A tryptophan on a β-strand sits amid the binding site of this bacterial nucleotidyltransferase domain-containing protein, with other aromatic residues and a leucine-rich loop nearby. The starting design, a helical minibinder of 75 residues, meets the site mainly through its first and third helices. All structures and binding outcomes here are computational predictions, and none has been measured.

Target sequence: MPLPNLNHEGELPEGIHPATIDEVVAQFGSGTEQRVVVTERLKHIYQLAKETGHLQRLLIFGSYITAKPKPNDIDVVIIFDDDFDIAACTEDIERLLTHQQTENEFGASIFWIRPSLLFLETLEEFVEGWQVKRDGTRRGIIEVRK

Starting design: MREYSSFYREVYVQLNQAVSEVRQARAQGLSADEVESLERRLEDVLEAARRLDDKAFRREIISLASMGLFRLRKN

Predicted starting complex, target first:
Amino acid sequence: MPLPNLNHEGELPEGIHPATIDEVVAQFGSGTEQRVVVTERLKHIYQLAKETGHLQRLLIFGSYITAKPKPNDIDVVIIFDDDFDIAACTEDIERLLTHQQTENEFGASIFWIRPSLLFLETLEEFVEGWQVKRDGTRRGIIEVRK
Amino acid sequence: MREYSSFYREVYVQLNQAVSEVRQARAQGLSADEVESLERRLEDVLEAARRLDDKAFRREIISLASMGLFRLRKN
Repeated sequence: MPLPNLNHEGELPEGIHPATIDEVVAQFGSGTEQRVVVTERLKHIYQLAKETGHLQRLLIFGSYITAKPKPNDIDVVIIFDDDFDIAACTEDIERLLTHQQTENEFGASIFWIRPSLLFLETLEEFVEGWQVKRDGTRRGIIEVRK
Repeated sequence: MREYSSFYREVYVQLNQAVSEVRQARAQGLSADEVESLERRLEDVLEAARRLDDKAFRREIISLASMGLFRLRKN
């Protein structure tokens, strides 16, 4: 199912919207040079996450998936399976996943977990929580699908 | 799940409690003092995590704590 149109606030309607990487790029990947740059970073992150062999879910949130003409960063949450072991990863993946939120190397906010790290909330509660903005209002996010 | 000492478990529990409080507070709003206090708790977890000698566990804790700080801060 294609991504819904942005609402009057320039955001996805509330919900976790499944989309292929190509559908995301089609809707958000052009219009400005900044969007082209950030989109290449998204593709790079997705490729590296897949190369682990342990990627379960990838969520996109933040200004990239809004009407903002020049989003600063790509914002993602990567959910691996519980067999994932970062100590066994290649150097490229290791650097990607140890990149601090403020680091400019990847131009991204990259967060990752294994589900067993969550014991005060369910995985679905964790995922749904990313719909809540810093001001407490809600908007949609994207879950990348094959 | 990896076996952990009591110190590792305390860091893990404190982190999960702080992250849970961030989630709850975002729904209700926090005063500037509450934000500062919660931010300091997450920063303390990050500092403690740097002293952990299990590389994989250290990185998992850092990822969760950084996530909490990101969601807590307006920028």

Each step alters the current lead, the best design up to that point, and is compared with it.

## Step 1: E60M

Binder E60, in helix 3, lies against target W112 and L117 and forms a salt bridge with R114. Changing it to methionine is predicted to be severely damaging. The variant has no reliable bound arrangement. Methionine could supply nonpolar contact but cannot pair with R114, so the lost charge is a likely cause. The starting design remains the lead.

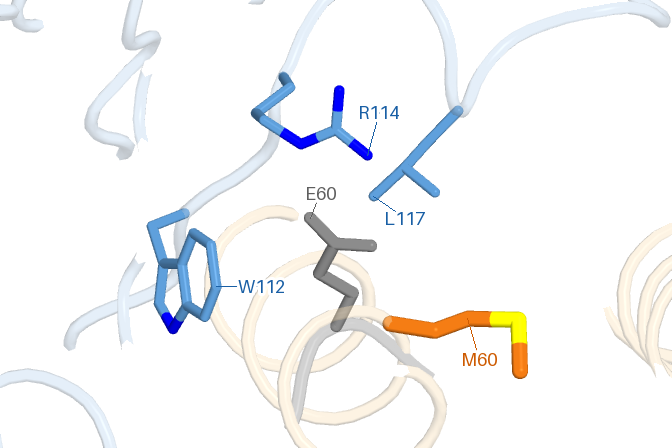
E60M is overlaid on the earlier pose near target W112, R114 and L117, with the old side chain gray, the new one orange and target residues blue. These views use one predicted model apiece and draw its polar contacts as dashes; some don't hold up in repeat predictions, and the text doesn't count them.

## Step 2: S63R/S66L

Both serines lie in helix 3. S63 touches target W112 and hydrogen-bonds to its backbone, while S66 hydrogen-bonds to target Q100. The pair of changes is predicted to be highly damaging and is dropped. No dependable pose emerges. Arginine may crowd the target strand, and leucine cannot make serine's hydrogen bond, but their effects cannot be separated.

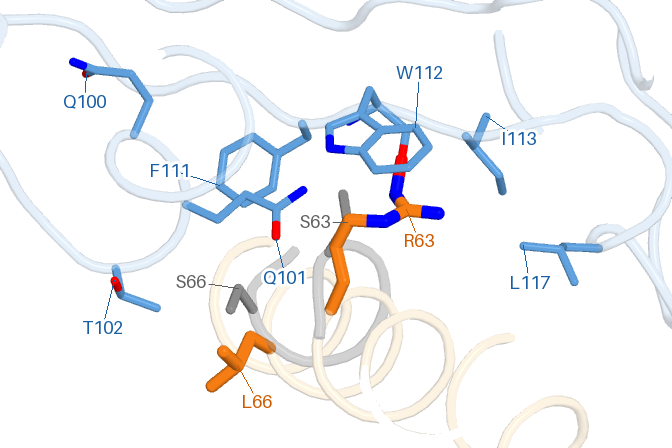
S63R/S66L is shown near target Q100, F111 and W112.

## Step 3: N16I/R26Q

In helix 1, N16 hydrogen-bonds to the backbone of target L117 and rests on F119 and L120. R26 runs along target V132, K133 and R134, bonding to the V132 backbone. The prediction for this variant is severely damaging, and the lead stays. Its placement on the target is uncertain. Isoleucine lacks a hydrogen-bonding side chain and glutamine has less reach than arginine, so either could be responsible.

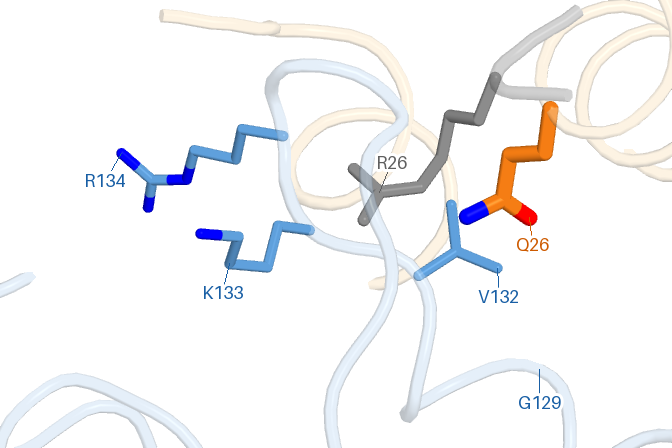
R26Q is shown beside target V132, K133 and R134.

## Step 4: S20P/E60R

S20, in helix 1, contacts target L120, and E60 is the partner of target R114. Together the changes are predicted to be strongly damaging and are not kept. The model finds no convincing complex. Proline may distort the helix, while arginine would replace attraction to R114 with repulsion. The latter fits step 1, though this pair does not isolate it.

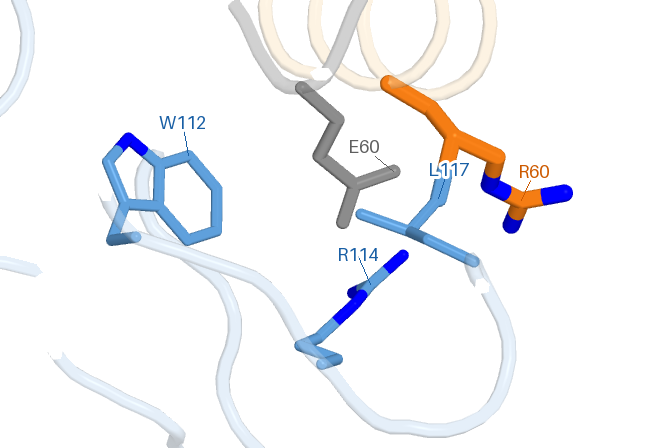
E60R is shown with target W112, R114 and L117.

## Step 5: R71K

Near the end of helix 3, R71 leans on target W130 and hydrogen-bonds to the backbone of G129. Lysine is predicted to be tolerated, leaving the lead as it is. K71 keeps the W130 contact without the hydrogen bond. That bond therefore seems dispensable when a long, flexible, positive side chain remains.

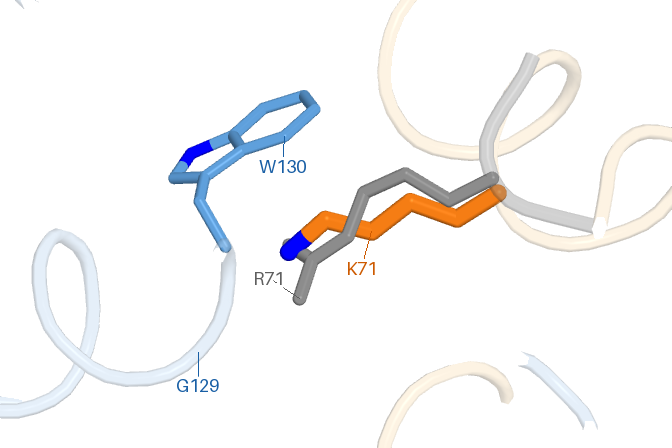
R71K is shown next to target G129 and W130.

## Step 6: Y12W/L64N

Y12, in helix 1, rests on target L117 and F119 and hydrogen-bonds to the backbone of S116 and L117. L64, in helix 3, only grazes target I113 and L117. This combination is predicted to be damaging and is set aside. It yields no well-defined pose. One change enlarges a ring and the other brings a polar group to a nonpolar patch, and this step alone cannot assign the loss.

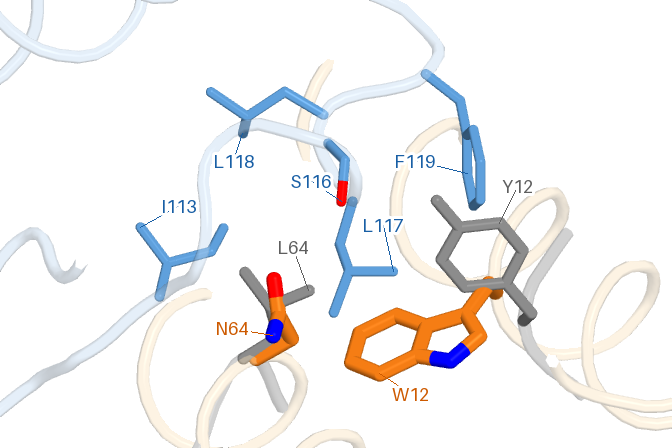
Y12W/L64N is shown among target I113, S116, L117 and F119.

## Step 7: Q17K

Binder Q17, in helix 1, brushes target L120. Lysine here is predicted to be tolerated, with no clear gain, and is not adopted. K17 sits more firmly against L120, but Y12 loses its bonds to the target backbone and R23 its packing against target E121. These shifts may offset one another.

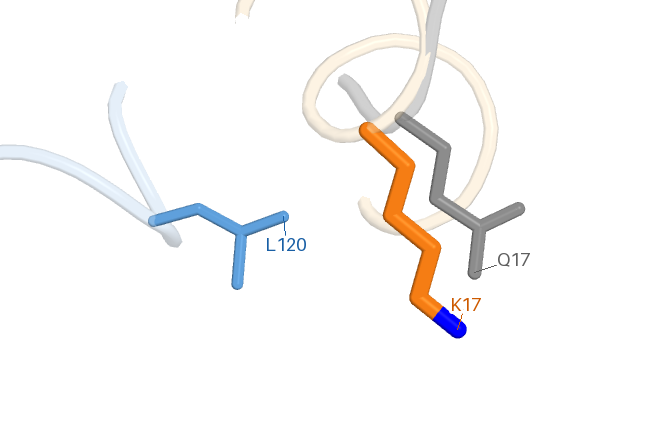
Q17K is shown beside target L120.

## Step 8: R71Y

Tyrosine replaces the arginine that contacts target W130 and the G129 backbone. The change is predicted to be damaging, so R71 stays. Y71 still touches W130 but makes no bond to G129. Elsewhere, binder M67 gains contact with target I113, and binder K74 pairs with target D75. Since lysine gives up the same hydrogen bond without penalty, the loss more likely reflects the missing charge or the rigid ring.

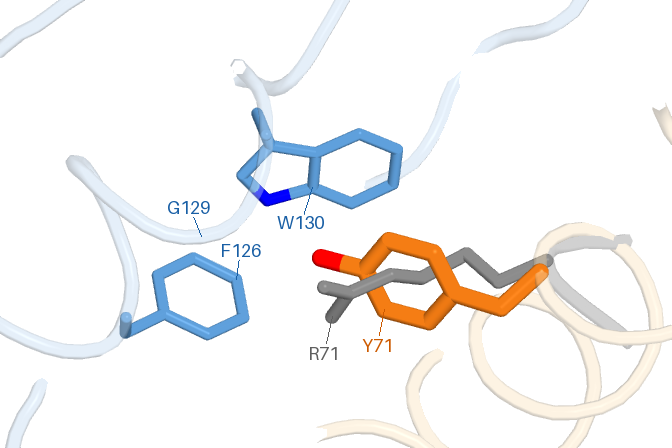
R71Y is shown with target F126, G129 and W130.

## Step 9: Y12W

This step changes only Y12, which lies on target L117 and F119 and bonds to the S116 and L117 backbone. Tryptophan is predicted to be highly advantageous, and the variant becomes the current lead.

W12 keeps the packing and the bond to L117, though not the bond to S116. Binder E60 now packs against target R114, L64 reaches target L118, and R26 shifts its backbone partner from V132 to R134. The larger indole probably covers the nonpolar loop better while still offering a hydrogen-bond donor. This result also points to L64N as the liability in step 6.

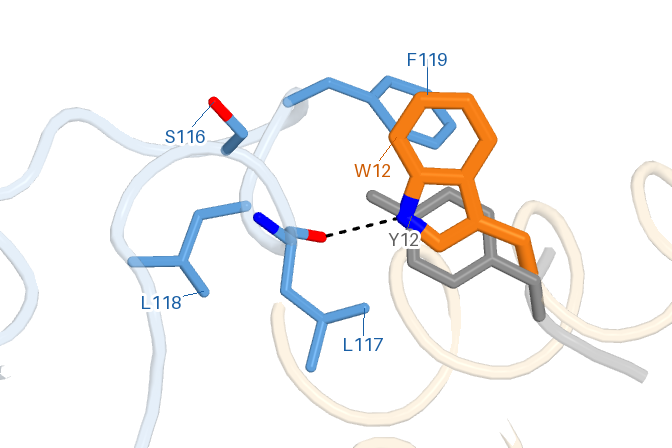
Y12W is shown against target S116, L117, L118 and F119.

## Step 10: E43Y

E43 lies in helix 2 and has no persistent contact with the target. Tyrosine is predicted to be tolerated and does not displace the lead. Y43 makes no lasting contact either, which probably explains why so different a side chain has little effect.

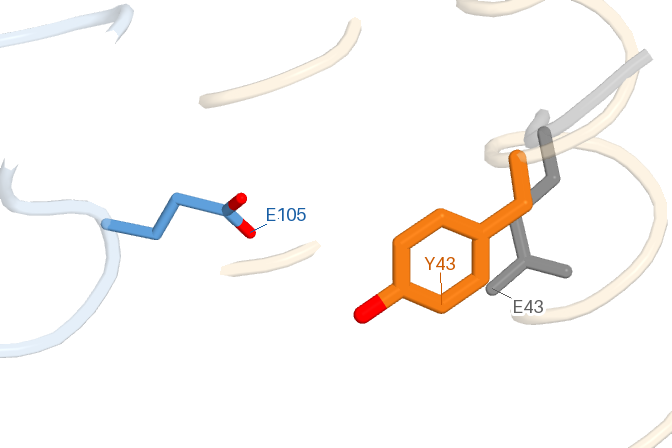
E43Y is shown with target E105.

## Step 11: M67E

M67, in helix 3, nestles among target F111, W112, F126 and W130. Glutamate in its place is predicted to be severely damaging and is rejected. The binder no longer docks in a reliable way. Burying a carboxylate among aromatic rings probably costs hydration that nothing repays, whereas flexible, nonpolar methionine suits such a pocket.

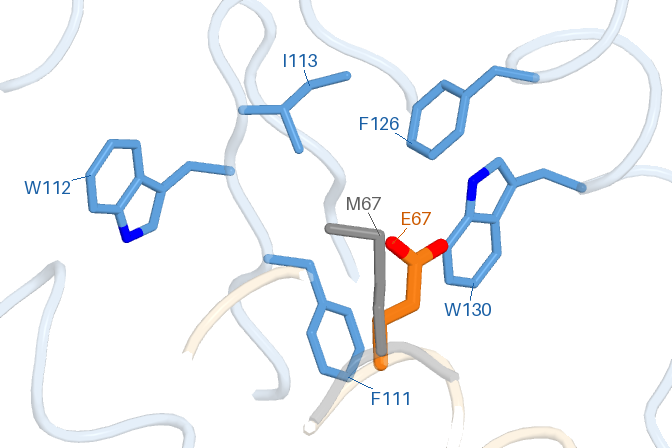
M67E is overlaid on the earlier pose among target F111, W112, F126 and W130.

## Step 12: S63D

In the current lead, S63 touches target W112 and hydrogen-bonds to its backbone and to Q100. The change to aspartate is predicted to be advantageous and is carried forward.

D63 keeps the backbone bond, adds bonds to the W112 side chain and Q101 in place of Q100, and also packs against F111. Binder R59 gains a bond to target T98 and R26 returns to V132, while S20 and L64 lose contact with target L120 and L118, respectively. A short hydrogen-bond acceptor seems well matched to the donors on and around W112.

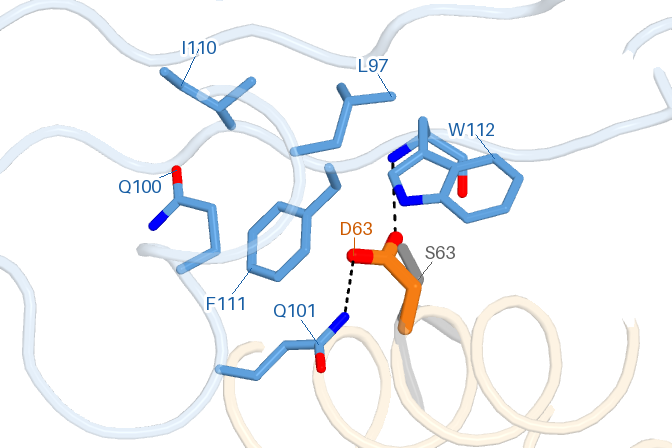
S63D is shown with target Q100, Q101, F111 and W112.

## Step 13: A27H

A27, late in helix 1, makes no regular contact with the target. Histidine at this position is predicted to be strongly damaging, and alanine is retained. The variant has no trustworthy pose, a result that the contacts do not explain.

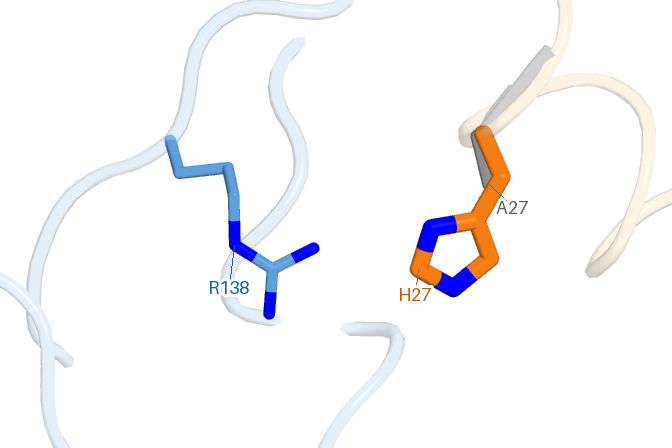
A27H is overlaid on the earlier pose, with target R138 drawn.

## Step 14: S66Y

Binder S66 now lies just within reach of target Q101 and F111. Tyrosine is predicted to be tolerated, and the lead keeps its serine. Y66 only skims Q100 and F111, while binder S20 regains contact with target L120. There appears to be room for the ring, but little for it to grip in this pose.

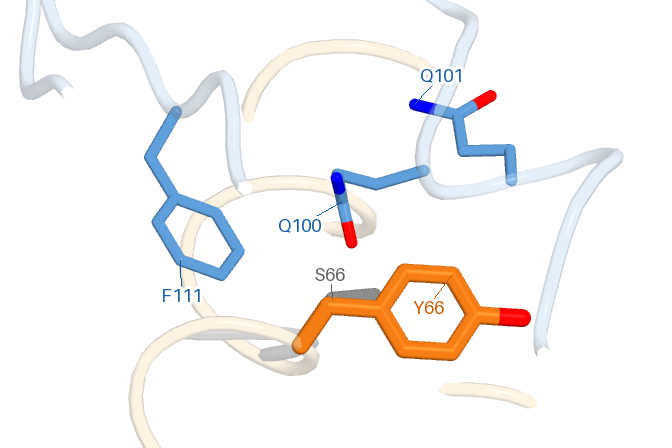
S66Y is shown near target Q100, Q101 and F111.

## Step 15: R59K/S66Y

R59, in helix 3, contacts target I86 and T98, hydrogen-bonds to T98 and forms a salt bridge with E94. S66 lightly touches target Q101 and F111. Made together, the changes are predicted to be advantageous, and both enter the lead.

K59 keeps the packing and salt bridge without the T98 bond, and Y66 now rests on Q101. Binder R26 also comes close to the like charge of target R139. Because S66Y alone is neutral, the gain seems to require lysine, either alone or in concert with tyrosine. Its slimmer tip may let helix 3 settle differently.

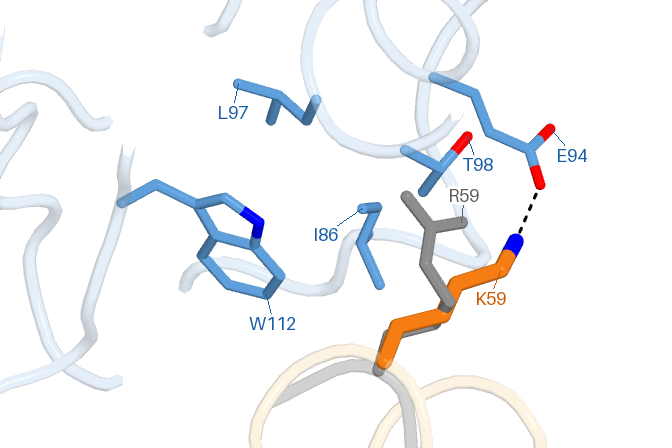
R59K is shown with target I86, E94 and T98.

## Step 16: D63F

D63 packs against target F111 and W112 and hydrogen-bonds to both the backbone and side chain of W112. Phenylalanine is predicted to be severely damaging, so aspartate stays. No credible bound arrangement remains. Despite its aromatic neighbors, the position seems to need a small polar group, since phenylalanine adds bulk and cannot make these bonds. The arginine variant in step 2 is consistent with this reading.

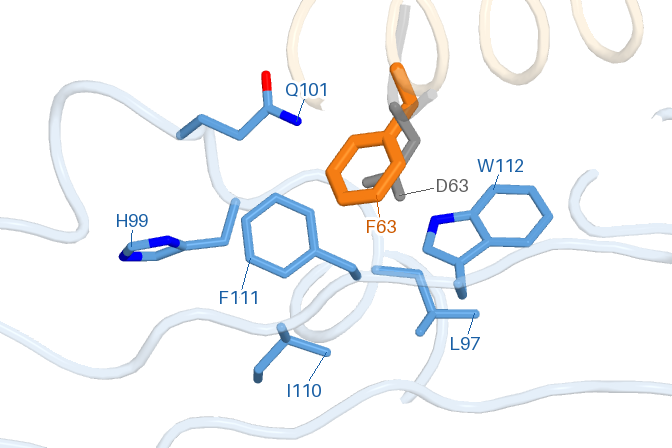
D63F is shown near target Q101, F111 and W112.

## Step 17: Q17N/L64V

In the current lead, Q17 packs against target L120, and L64 against I113 and L117. Shortening both is predicted to be highly damaging, and neither change is kept. The complex is left without a dependable pose. Either side chain may fall short of its partners, and valine also favors helices less than leucine does. A role for position 64 would agree with step 6, but is not isolated here.

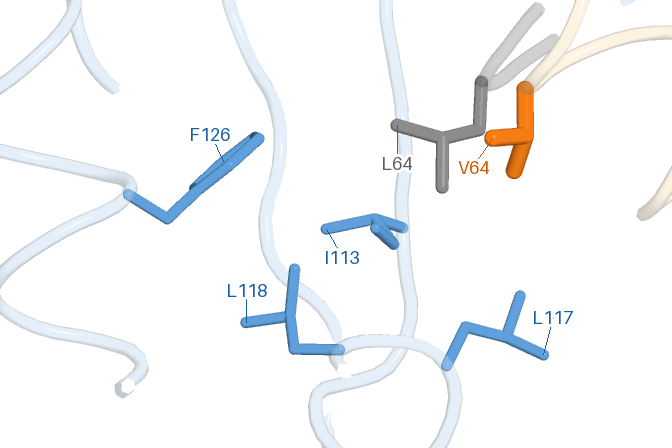
L64V is shown with target I113, L117, L118 and F126.

## The final design and what the target favors

The best design is the lead from step 15, carrying Y12W/R59K/S63D/S66Y. It is predicted to bind far better than the starting design, with a confidently modelled interface.

Final design: MREYSSFYREVWVQLNQAVSEVRQARAQGLSADEVESLERRLEDVLEAARRLDDKAFRKEIIDLAYMGLFRLRKN

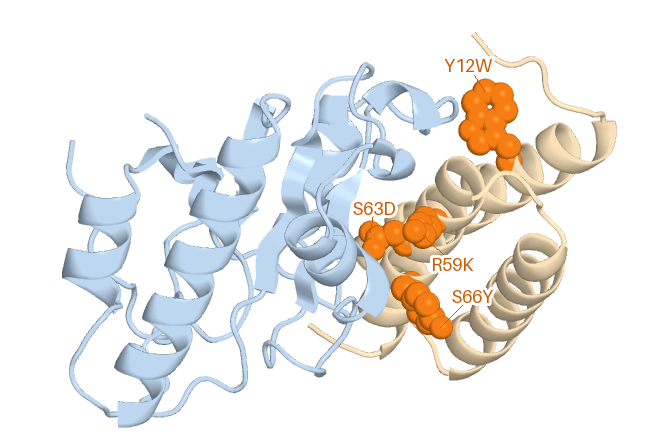
The whole final complex is shown with the target pale blue, the binder pale orange and side chains that differ from the start as orange spheres.

On helix 1, the predictions favor tryptophan at binder position 12, covering target L117 and F119 and bonding to the loop backbone. N16 adds backbone bonds to the same loop, and R26 reaches target V132 to R134, although neither is tested alone.

On helix 3, they favor a short acceptor, aspartate, at 63 against target W112, an acid at 60 opposite R114, and nonpolar M67 in the aromatic pocket, with F70 alongside. Leucine is the best-supported choice at 64. Lysine at 59, paired with target E94, does well together with tyrosine at 66, and position 71 accepts arginine or lysine against W130. Positions 17 and 43 tolerate lysine and tyrosine, respectively.

The predictions argue against removing the acid at 60, placing bulk at 63, burying a charge at 67, or using tyrosine at 71. Shorter or polar residues at 64 and proline at 20 are suspect, though tried only in pairs. Histidine at 27 is also disfavored, showing that a position without steady contacts is not necessarily free to change.